The target is the CRISPR-associated endoribonuclease Cas2 from the PVC group of bacteria. Its binding site is a largely hydrophobic stretch of strands, bordered by loops and a helix.

Target sequence: MKTNPITHRRHYVITYDVSDDKRRNRIFKTLYDHGDHVQFSVFVCQLTKRERVDLMAKLTHIVNHKEDQIMLIDLGTAQTDCRTLIQTVGKAYYPLTSTFIV

Starting nanobody: QVQLVETGGGLVQAGGSLRLSCATSGFLSDYLIVGWYRQAPGKERELVASIVAGITTIYADSVKGRFTISRDNAKNTISLEMNSLKPDDTAVYYCNIIRLSGGITRNWGQGTQVTVSS

Backbone model:
């Protein structure tokens, strides 16, 4: 069976908002080593759990935690809640209240 | 509040073809990620195909070369063309979008049953 969790790869869409040119270039190069560039500040990566953890550690080392935000959107999960769908590096993501007027 | 409606499911013989369609109430240009997932009985819902940023397509290994995802911005529809269908493709297929406008949100359709008989 090819679904062993240790070797299973999940698709992540990674977007980033980084104002400093030097940090942005380092983040771009780091992501380029792990995935495919889609458009400005958007990458698609296929990562194992171990590779995702290692990538997040690399990105954490680069970002300014007060100014920058990187979001990893896990396409392998079926979860609707943004707090489980998204992992962040840098500024925390606080979704809007989910209440909608029908 | 985005509405997603899947159509095109049904019963088909192995080796056959089927085209799924998903109509959305919002504009496709507002969605960072659009895609199709499927869930077979007793299994977790899994990614089948996706379009990221209107450009990059992603396919599960099990469907590469057989399935094609596409989008039609004028009709606000996302399609999945399924060829060379196998019994293992039997599942409920769900349309999905992920939007960044006003914060990241995810929406699912109700699903459409695809049954592939031998």
């Amino acid at each position: 069976m090819k679904t062993n969790p240790i070797t299973h790869r999940r698709h992540y869409v990674i977007t980033y908002d980084v104002s400093d040119d030097k940090r942005r270039n380092r983040i771009f190069k780091t992501l380029y080593d792990h995935g495919d560039h889609v458009q400005f500040s958007v990458f698609v990566c296929q990562l194992t759990k171990r590779e995702r953890v290692d990538l997040m550690a690399k990105l954490t080392h680069i970002v300014n935690h007060k100014e920058d935000q990187i979001m990893l959107i896990d396409l392998g999960t079926a979860q609707t809640d943004c707090r489980t769908l998204i992992q962040t590096v840098g500024k925390a993501y606080y979704p809007l209240t989910s209440t909608f007027i029908v | 509040q985005v509405q997603l409606v899947e159509t095109g499911g049904g019963l088909v013989q192995a080796g056959g073809s089927l085209r799924l369609s998903c109509a959305t109430s919002g504009f496709l240009s507002d969605y960072l990620i659009v895609g199709w997932y499927r869930q077979a009985p007793g299994k977790e819902r899994e990614l089948v195909a996706s379009i990221v940023a209107g450009i990059t397509t992603i396919y599960a290994d099990s469907v590469k070369g057989r399935f094609t995802i596409s989008r039609d911005n004028a009709k606000n529809t996302i399609s999945l063309e399924m060829n060379s269908l196998k019994p293992d493709d039997t599942a409920v297929y769900y349309c999905n979008i992920i939007r960044l406008s006003g914060g990241i949100t995810r929406n699912w359709g109700q699903g459409t049953q695809v049954t592939v008989s031998s």

Numbering runs sequentially along each chain, without an antibody scheme, and the CDRs are the nanobody's variable loops. Every structure and outcome here is computed, with no affinity measurement behind it. Each candidate mutates the baseline, the best nanobody so far, and is compared with it.

## Candidate 1

What does phenylalanine in place of Ala53, in CDR2, do?

Prediction: Affinity falls. Alanine meets only the target's Gln39, whereas the ring adds Val13 and Val42, and new backbone hydrogen bonds reach Gln39. However, the nanobody's Val52 loses the target's Val44, so the ring may disturb its neighbour's fit.

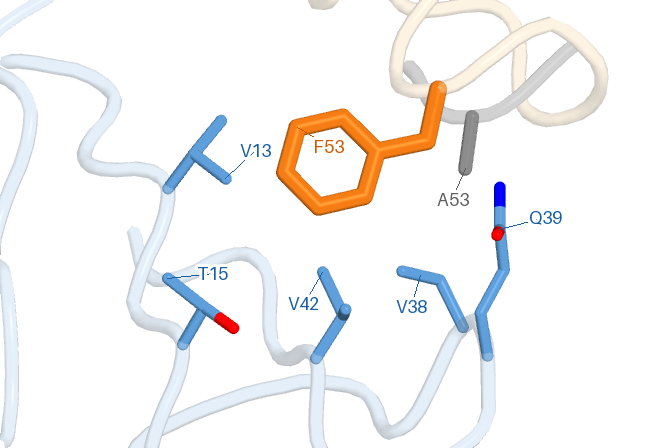
Phenylalanine in place of Ala53, with the old side chain gray, the new one orange and target residues, including Val13, Gln39 and Val42, blue. Here and below, any dashes link polar atoms that lie close in one sampled model; the discussion ignores those that don't recur across predictions.

## Candidate 2

What about isoleucine in place of CDR2's Thr56, with arginine in place of Thr105 and tyrosine in place of Arg106 in CDR3?

Prediction: This is a far poorer binder, with no reliable placement. In the baseline, Thr56 touches the target's Val38 and Thr105 has no steady partner. Arg106 hydrogen-bonds to the target's backbone at Thr77 and Gln79, so its loss is a plausible but unisolated cause.

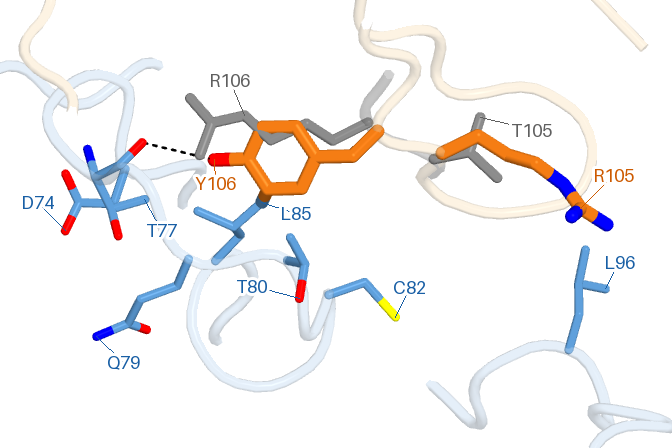
Tyrosine in place of Arg106 and arginine in place of Thr105, near target Thr77, Gln79 and Leu85.

## Candidate 3

How do valine in place of CDR1's Ile33, leucine in place of CDR3's Ile104 and asparagine in place of Arg106 fare?

Prediction: Affinity drops sharply. The shorter Val33 keeps the target's Leu75 but loses Val13 and Ile73, although the nanobody's Leu32 picks up Val13. Leu104 misses the target's Met71, and Asn106 gives up Thr77 and Thr80. Any of these losses could contribute.

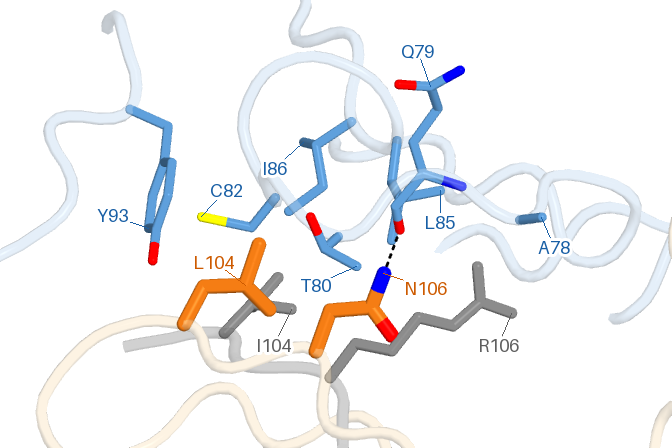
Leucine in place of Ile104 and asparagine in place of Arg106, near target Gln79, Leu85 and Tyr93.

## Candidate 4

Does threonine in place of Val34, in CDR1, matter?

Prediction: Affinity rises, and this becomes the baseline. Threonine resembles valine in shape but carries a hydroxyl. Neither steadily touches the target, so contacts do not explain the gain.

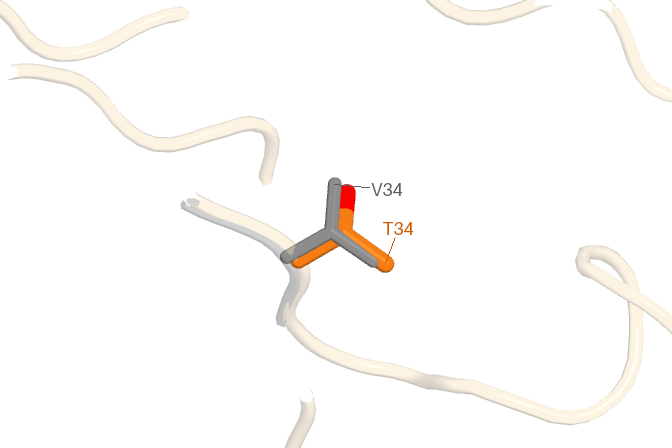
Threonine in place of Val34, with no target residue close enough to draw.

## Candidate 5

What follows from proline in place of Ile98, in CDR3?

Prediction: The nanobody binds far more poorly and finds no dependable position. Ile98 rests against the target's helical Leu85. Proline has less reach and restricts the backbone, which may distort CDR3.

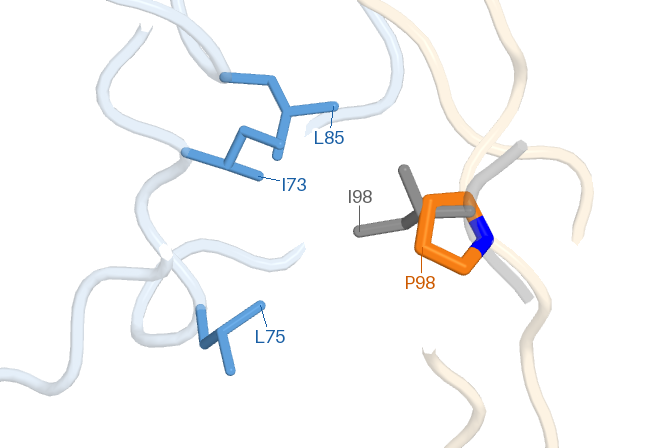
Proline in place of Ile98, overlaid on the earlier pose, near target Ile73, Leu75 and Leu85.

## Candidate 6

How does CDR3 take methionine in place of Gly102, histidine in place of Ile104 and serine in place of Arg106?

Prediction: Affinity falls steeply, leaving the pose uncertain. Gly102 only grazes the target's Leu96, but Ile104 sits among its Met71, Ile86 and Tyr93. Histidine may be too polar there, and serine too short for arginine's hydrogen bonds, though the effects cannot be separated.

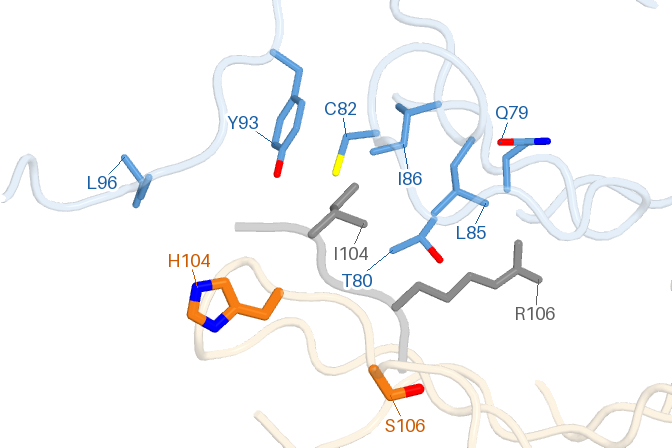
Histidine in place of Ile104 and serine in place of Arg106, overlaid on the earlier pose, near target Gln79, Ile86 and Tyr93.

## Candidate 7

What happens with phenylalanine in place of Ile33?

Prediction: A much poorer binder results, without a trustworthy pose. Isoleucine fits against the target's Val13, Ile73 and Leu75. Phenylalanine is also hydrophobic, but its broad, rigid ring probably crowds this patch.

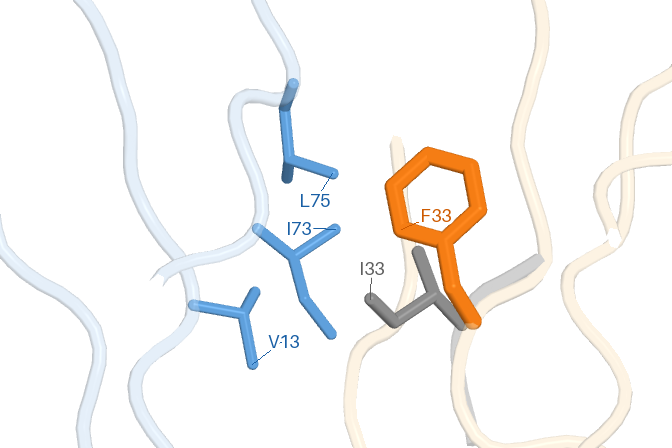
Phenylalanine in place of Ile33, overlaid on the earlier pose, near target Val13, Ile73 and Leu75.

## Candidate 8

What comes of isoleucine in place of Val52 and phenylalanine in place of Ala53 in CDR2, plus lysine in place of CDR3's Gly103?

Prediction: This is a better binder, and all three mutations enter the baseline. Ile52 retains the target's Val13, Val38 and Val44, Phe53 adds Val42, and the nanobody's Ile55 gains Gln39. Lys103 merely brushes the target's Tyr93. Since Phe53 alone lowers predicted affinity in candidate 1, its surroundings seem to matter, but no single mutation can take the credit.

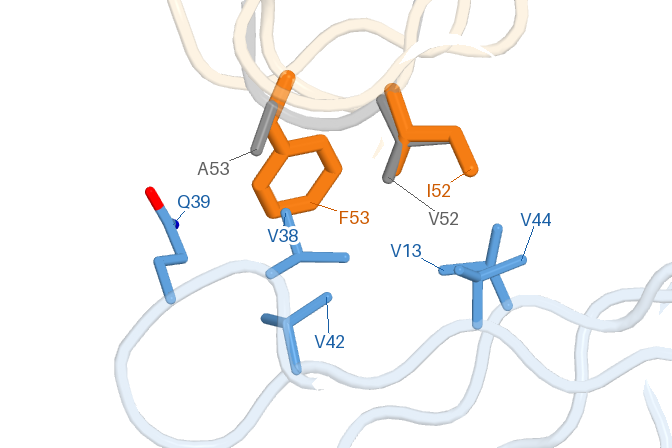
Isoleucine in place of Val52 and phenylalanine in place of Ala53, near target Val13, Val38, Gln39, Val42 and Val44.

## Candidate 9

What is the effect of asparagine in place of Leu32, in CDR1?

Prediction: Affinity rises, so Asn32 is carried forward. Neither residue has a steady target contact. A polar side chain may suit a position near solvent, but the contacts offer no explanation.

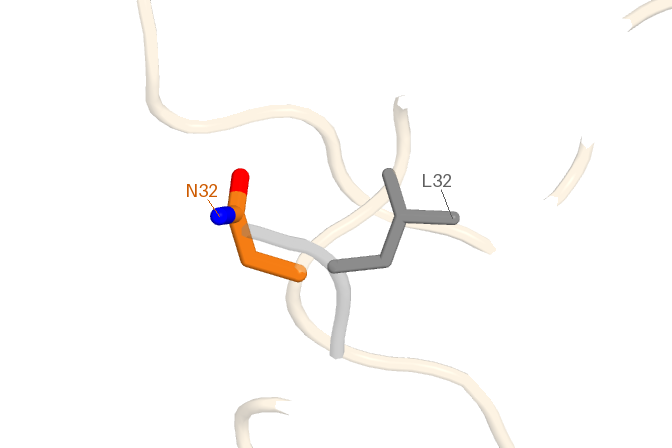
Asparagine in place of Leu32, with no target residue near enough to show.

## Candidate 10

How does threonine in place of Phe53 fare?

Prediction: Affinity falls a long way. The baseline's ring lies against the target's Thr15, Gln39 and Val42, while the small, polar threonine holds none of them. The nanobody shifts, its Ile52 leaving the target's Val38 and its Trp108 losing a hydrogen bond to Thr80.

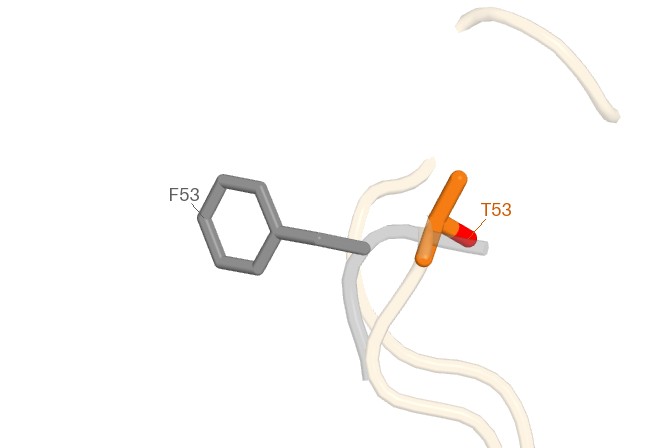
Threonine in place of Phe53, with the old binder overlaid on the new pose and no target residue close enough to draw.

## Candidate 11

And leucine in place of Phe53?

Prediction: The result is a poorer binder. Leucine keeps the target's Gln39 and Val42 but misses Thr15, suggesting that the ring's reach matters. The nanobody's Ile52 and Ile104 also lose the target's Val38 and Cys82, respectively.

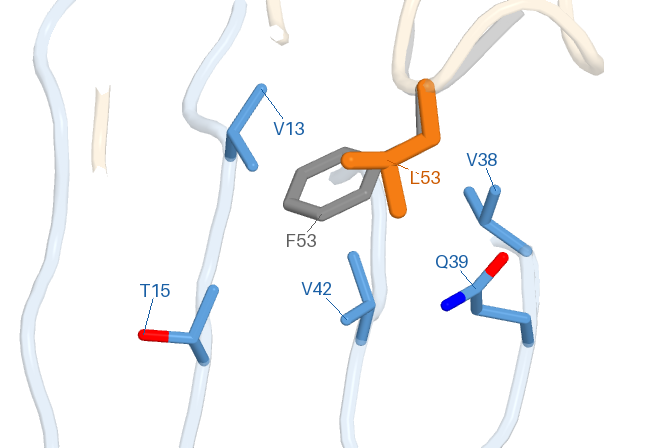
Leucine in place of Phe53, near target Thr15, Gln39 and Val42.

## Candidate 12

What about alanine in place of Phe53, leucine in place of Ile104 and glutamine in place of Arg106?

Prediction: Affinity is far lower. Ala53 touches only the target's Gln39, and Leu104 loses Met71 and a backbone hydrogen bond to Tyr93. Gln106 keeps just the bond to the target's Gln79. With both CDR2 and CDR3 losing contacts, the blame may be shared.

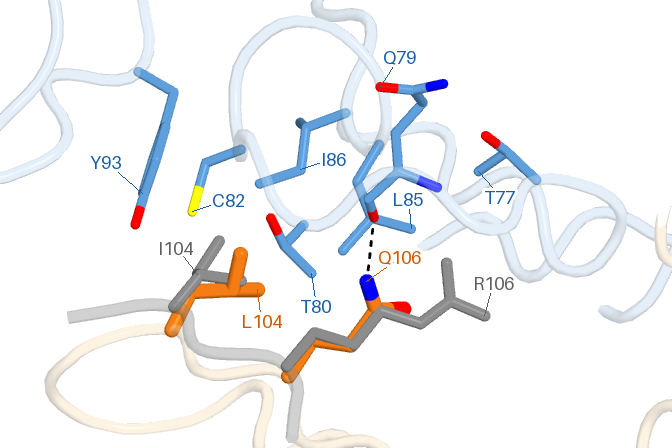
Leucine in place of Ile104 and glutamine in place of Arg106, near target Thr77, Gln79 and Tyr93.

## Candidate 13

What does leucine in place of Ile104 do alone?

Prediction: Affinity falls. Leucine still meets the target's Cys82, Ile86 and Tyr93, but loses Met71 and the backbone hydrogen bond to Tyr93. The nanobody's Trp108 also loses its bond to the target's Thr80. The two side chains are isomers, so branching probably decides the fit.

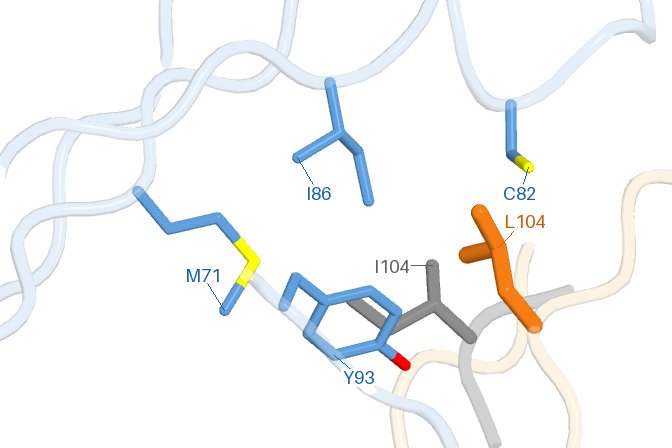
Leucine in place of Ile104, near target Met71, Cys82, Ile86 and Tyr93.

## Candidate 14

How does CDR2 respond to tyrosine in place of Ile55?

Prediction: This candidate is a poorer binder. Both residues touch the target's Val38 and Gln39, but the nanobody's Ile52 now loses Val38. The bulkier ring may displace that neighbour without finding a new partner.

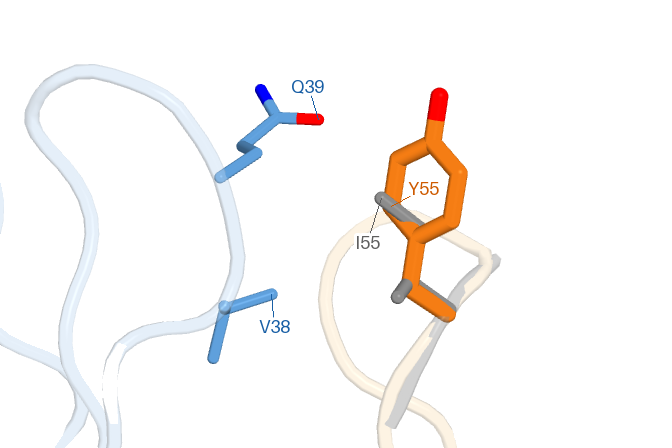
Tyrosine in place of Ile55, near target Val38 and Gln39.

## Candidate 15

What follows from valine in place of Thr56, threonine in place of Ile104 and glutamate in place of Arg106?

Prediction: Affinity plunges, and no convincing pose emerges. Valine removes a hydroxyl beside the target's Val38, and threonine puts one into the hydrophobic pocket by Met71. Glutamate reverses arginine's charge and cannot donate its hydrogen bonds. Which change matters most is unresolved.

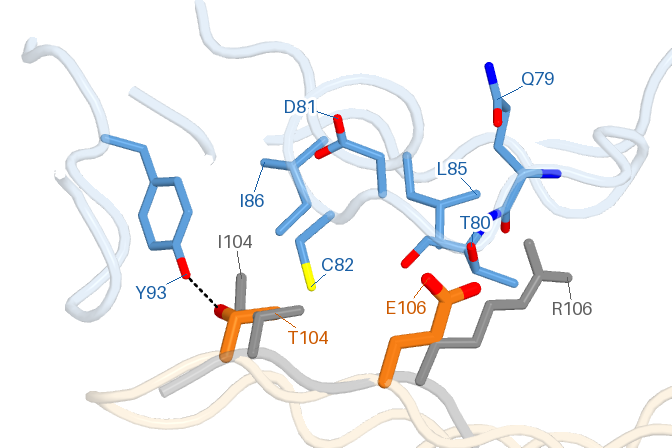
Glutamate in place of Arg106 and threonine in place of Ile104, near target Gln79, Asp81, Ile86 and Tyr93.

## Candidate 16

What happens with valine in place of Phe53?

Prediction: The nanobody is a far poorer binder, with no settled placement. Valine is probably too short to span the target's Thr15, Gln39 and Val42, consistent with threonine faring worse than leucine here.

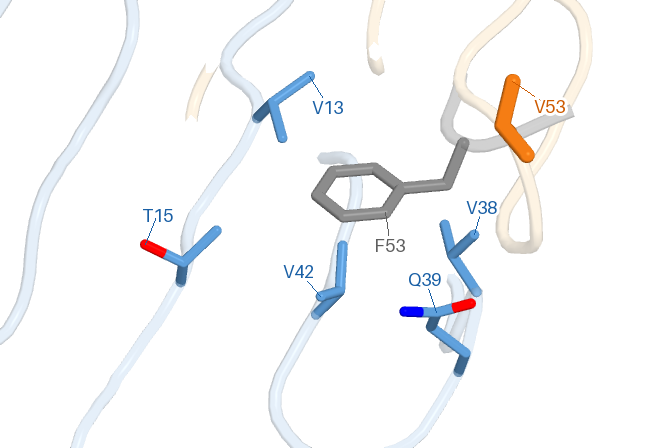
Valine in place of Phe53, overlaid on the earlier pose, near target Thr15, Gln39 and Val42.

## Candidate 17

How do tyrosine in place of Ile55, leucine in place of Ile58 and threonine in place of Tyr59, all in CDR2, fare?

Prediction: Affinity falls. Leu58 adds the target's Val44 to His11, and the nanobody's Thr56 gains a hydrogen bond to Gln39. However, Tyr55 and Ile52 lose the target's Val38, Phe53 loses Gln39, and position 59 no longer grazes His11. Tyr55 may contribute, as it also lowers predicted affinity alone.

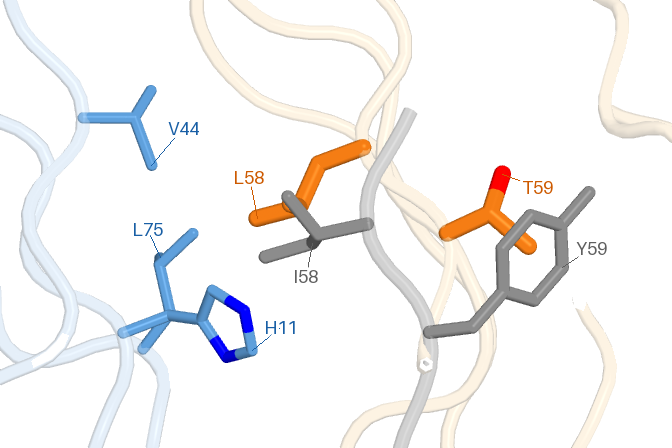
Leucine in place of Ile58 and threonine in place of Tyr59, near target His11, Val44 and Leu75.

## The resulting design

Candidate 9 is the best overall, a far better predicted binder than the starting nanobody, with a confidently modelled interface. It carries Asn32, Thr34, Ile52, Phe53 and Lys103.

Final sequence: QVQLVETGGGLVQAGGSLRLSCATSGFLSDYNITGWYRQAPGKERELVASIIFGITTIYADSVKGRFTISRDNAKNTISLEMNSLKPDDTAVYYCNIIRLSGKITRNWGQGTQVTVSS

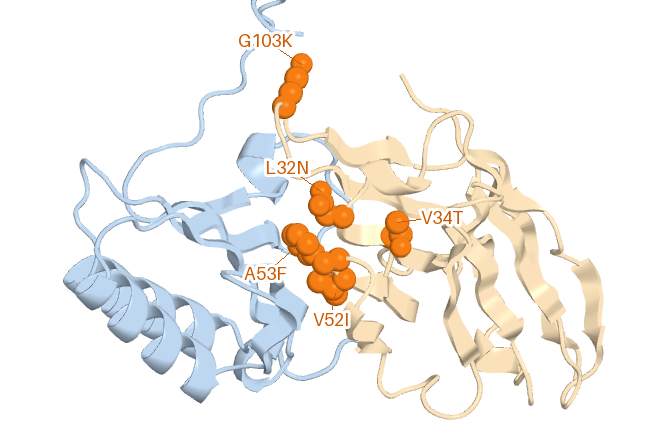
The whole final complex, with the target pale blue, the nanobody pale orange and side chains that differ from the start as orange spheres.

## What does this target want?

The predictions favor branched hydrophobic side chains against the target's strands: Ile33 on Val13 and Leu75, Ile52 and Ile55 around Val38, and Ile104 among Met71, Cys82, Ile86 and Tyr93. In this setting, position 53 does best with phenylalanine, spanning the target's Thr15, Gln39 and Val42. Polar residues are favored at 32 and 34, away from direct contact.

Along the target's loop, the predictions favor keeping Arg106, which hydrogen-bonds to the backbone of Thr77 and Gln79, although it is never mutated alone. The framework's Tyr37 and Trp108 add bonds to the same loop.

The changes to avoid, by these predictions, are aromatic rings at 33 or 55, proline at 98, smaller residues at 53 once the ring is established, and even the conservative leucine at 104.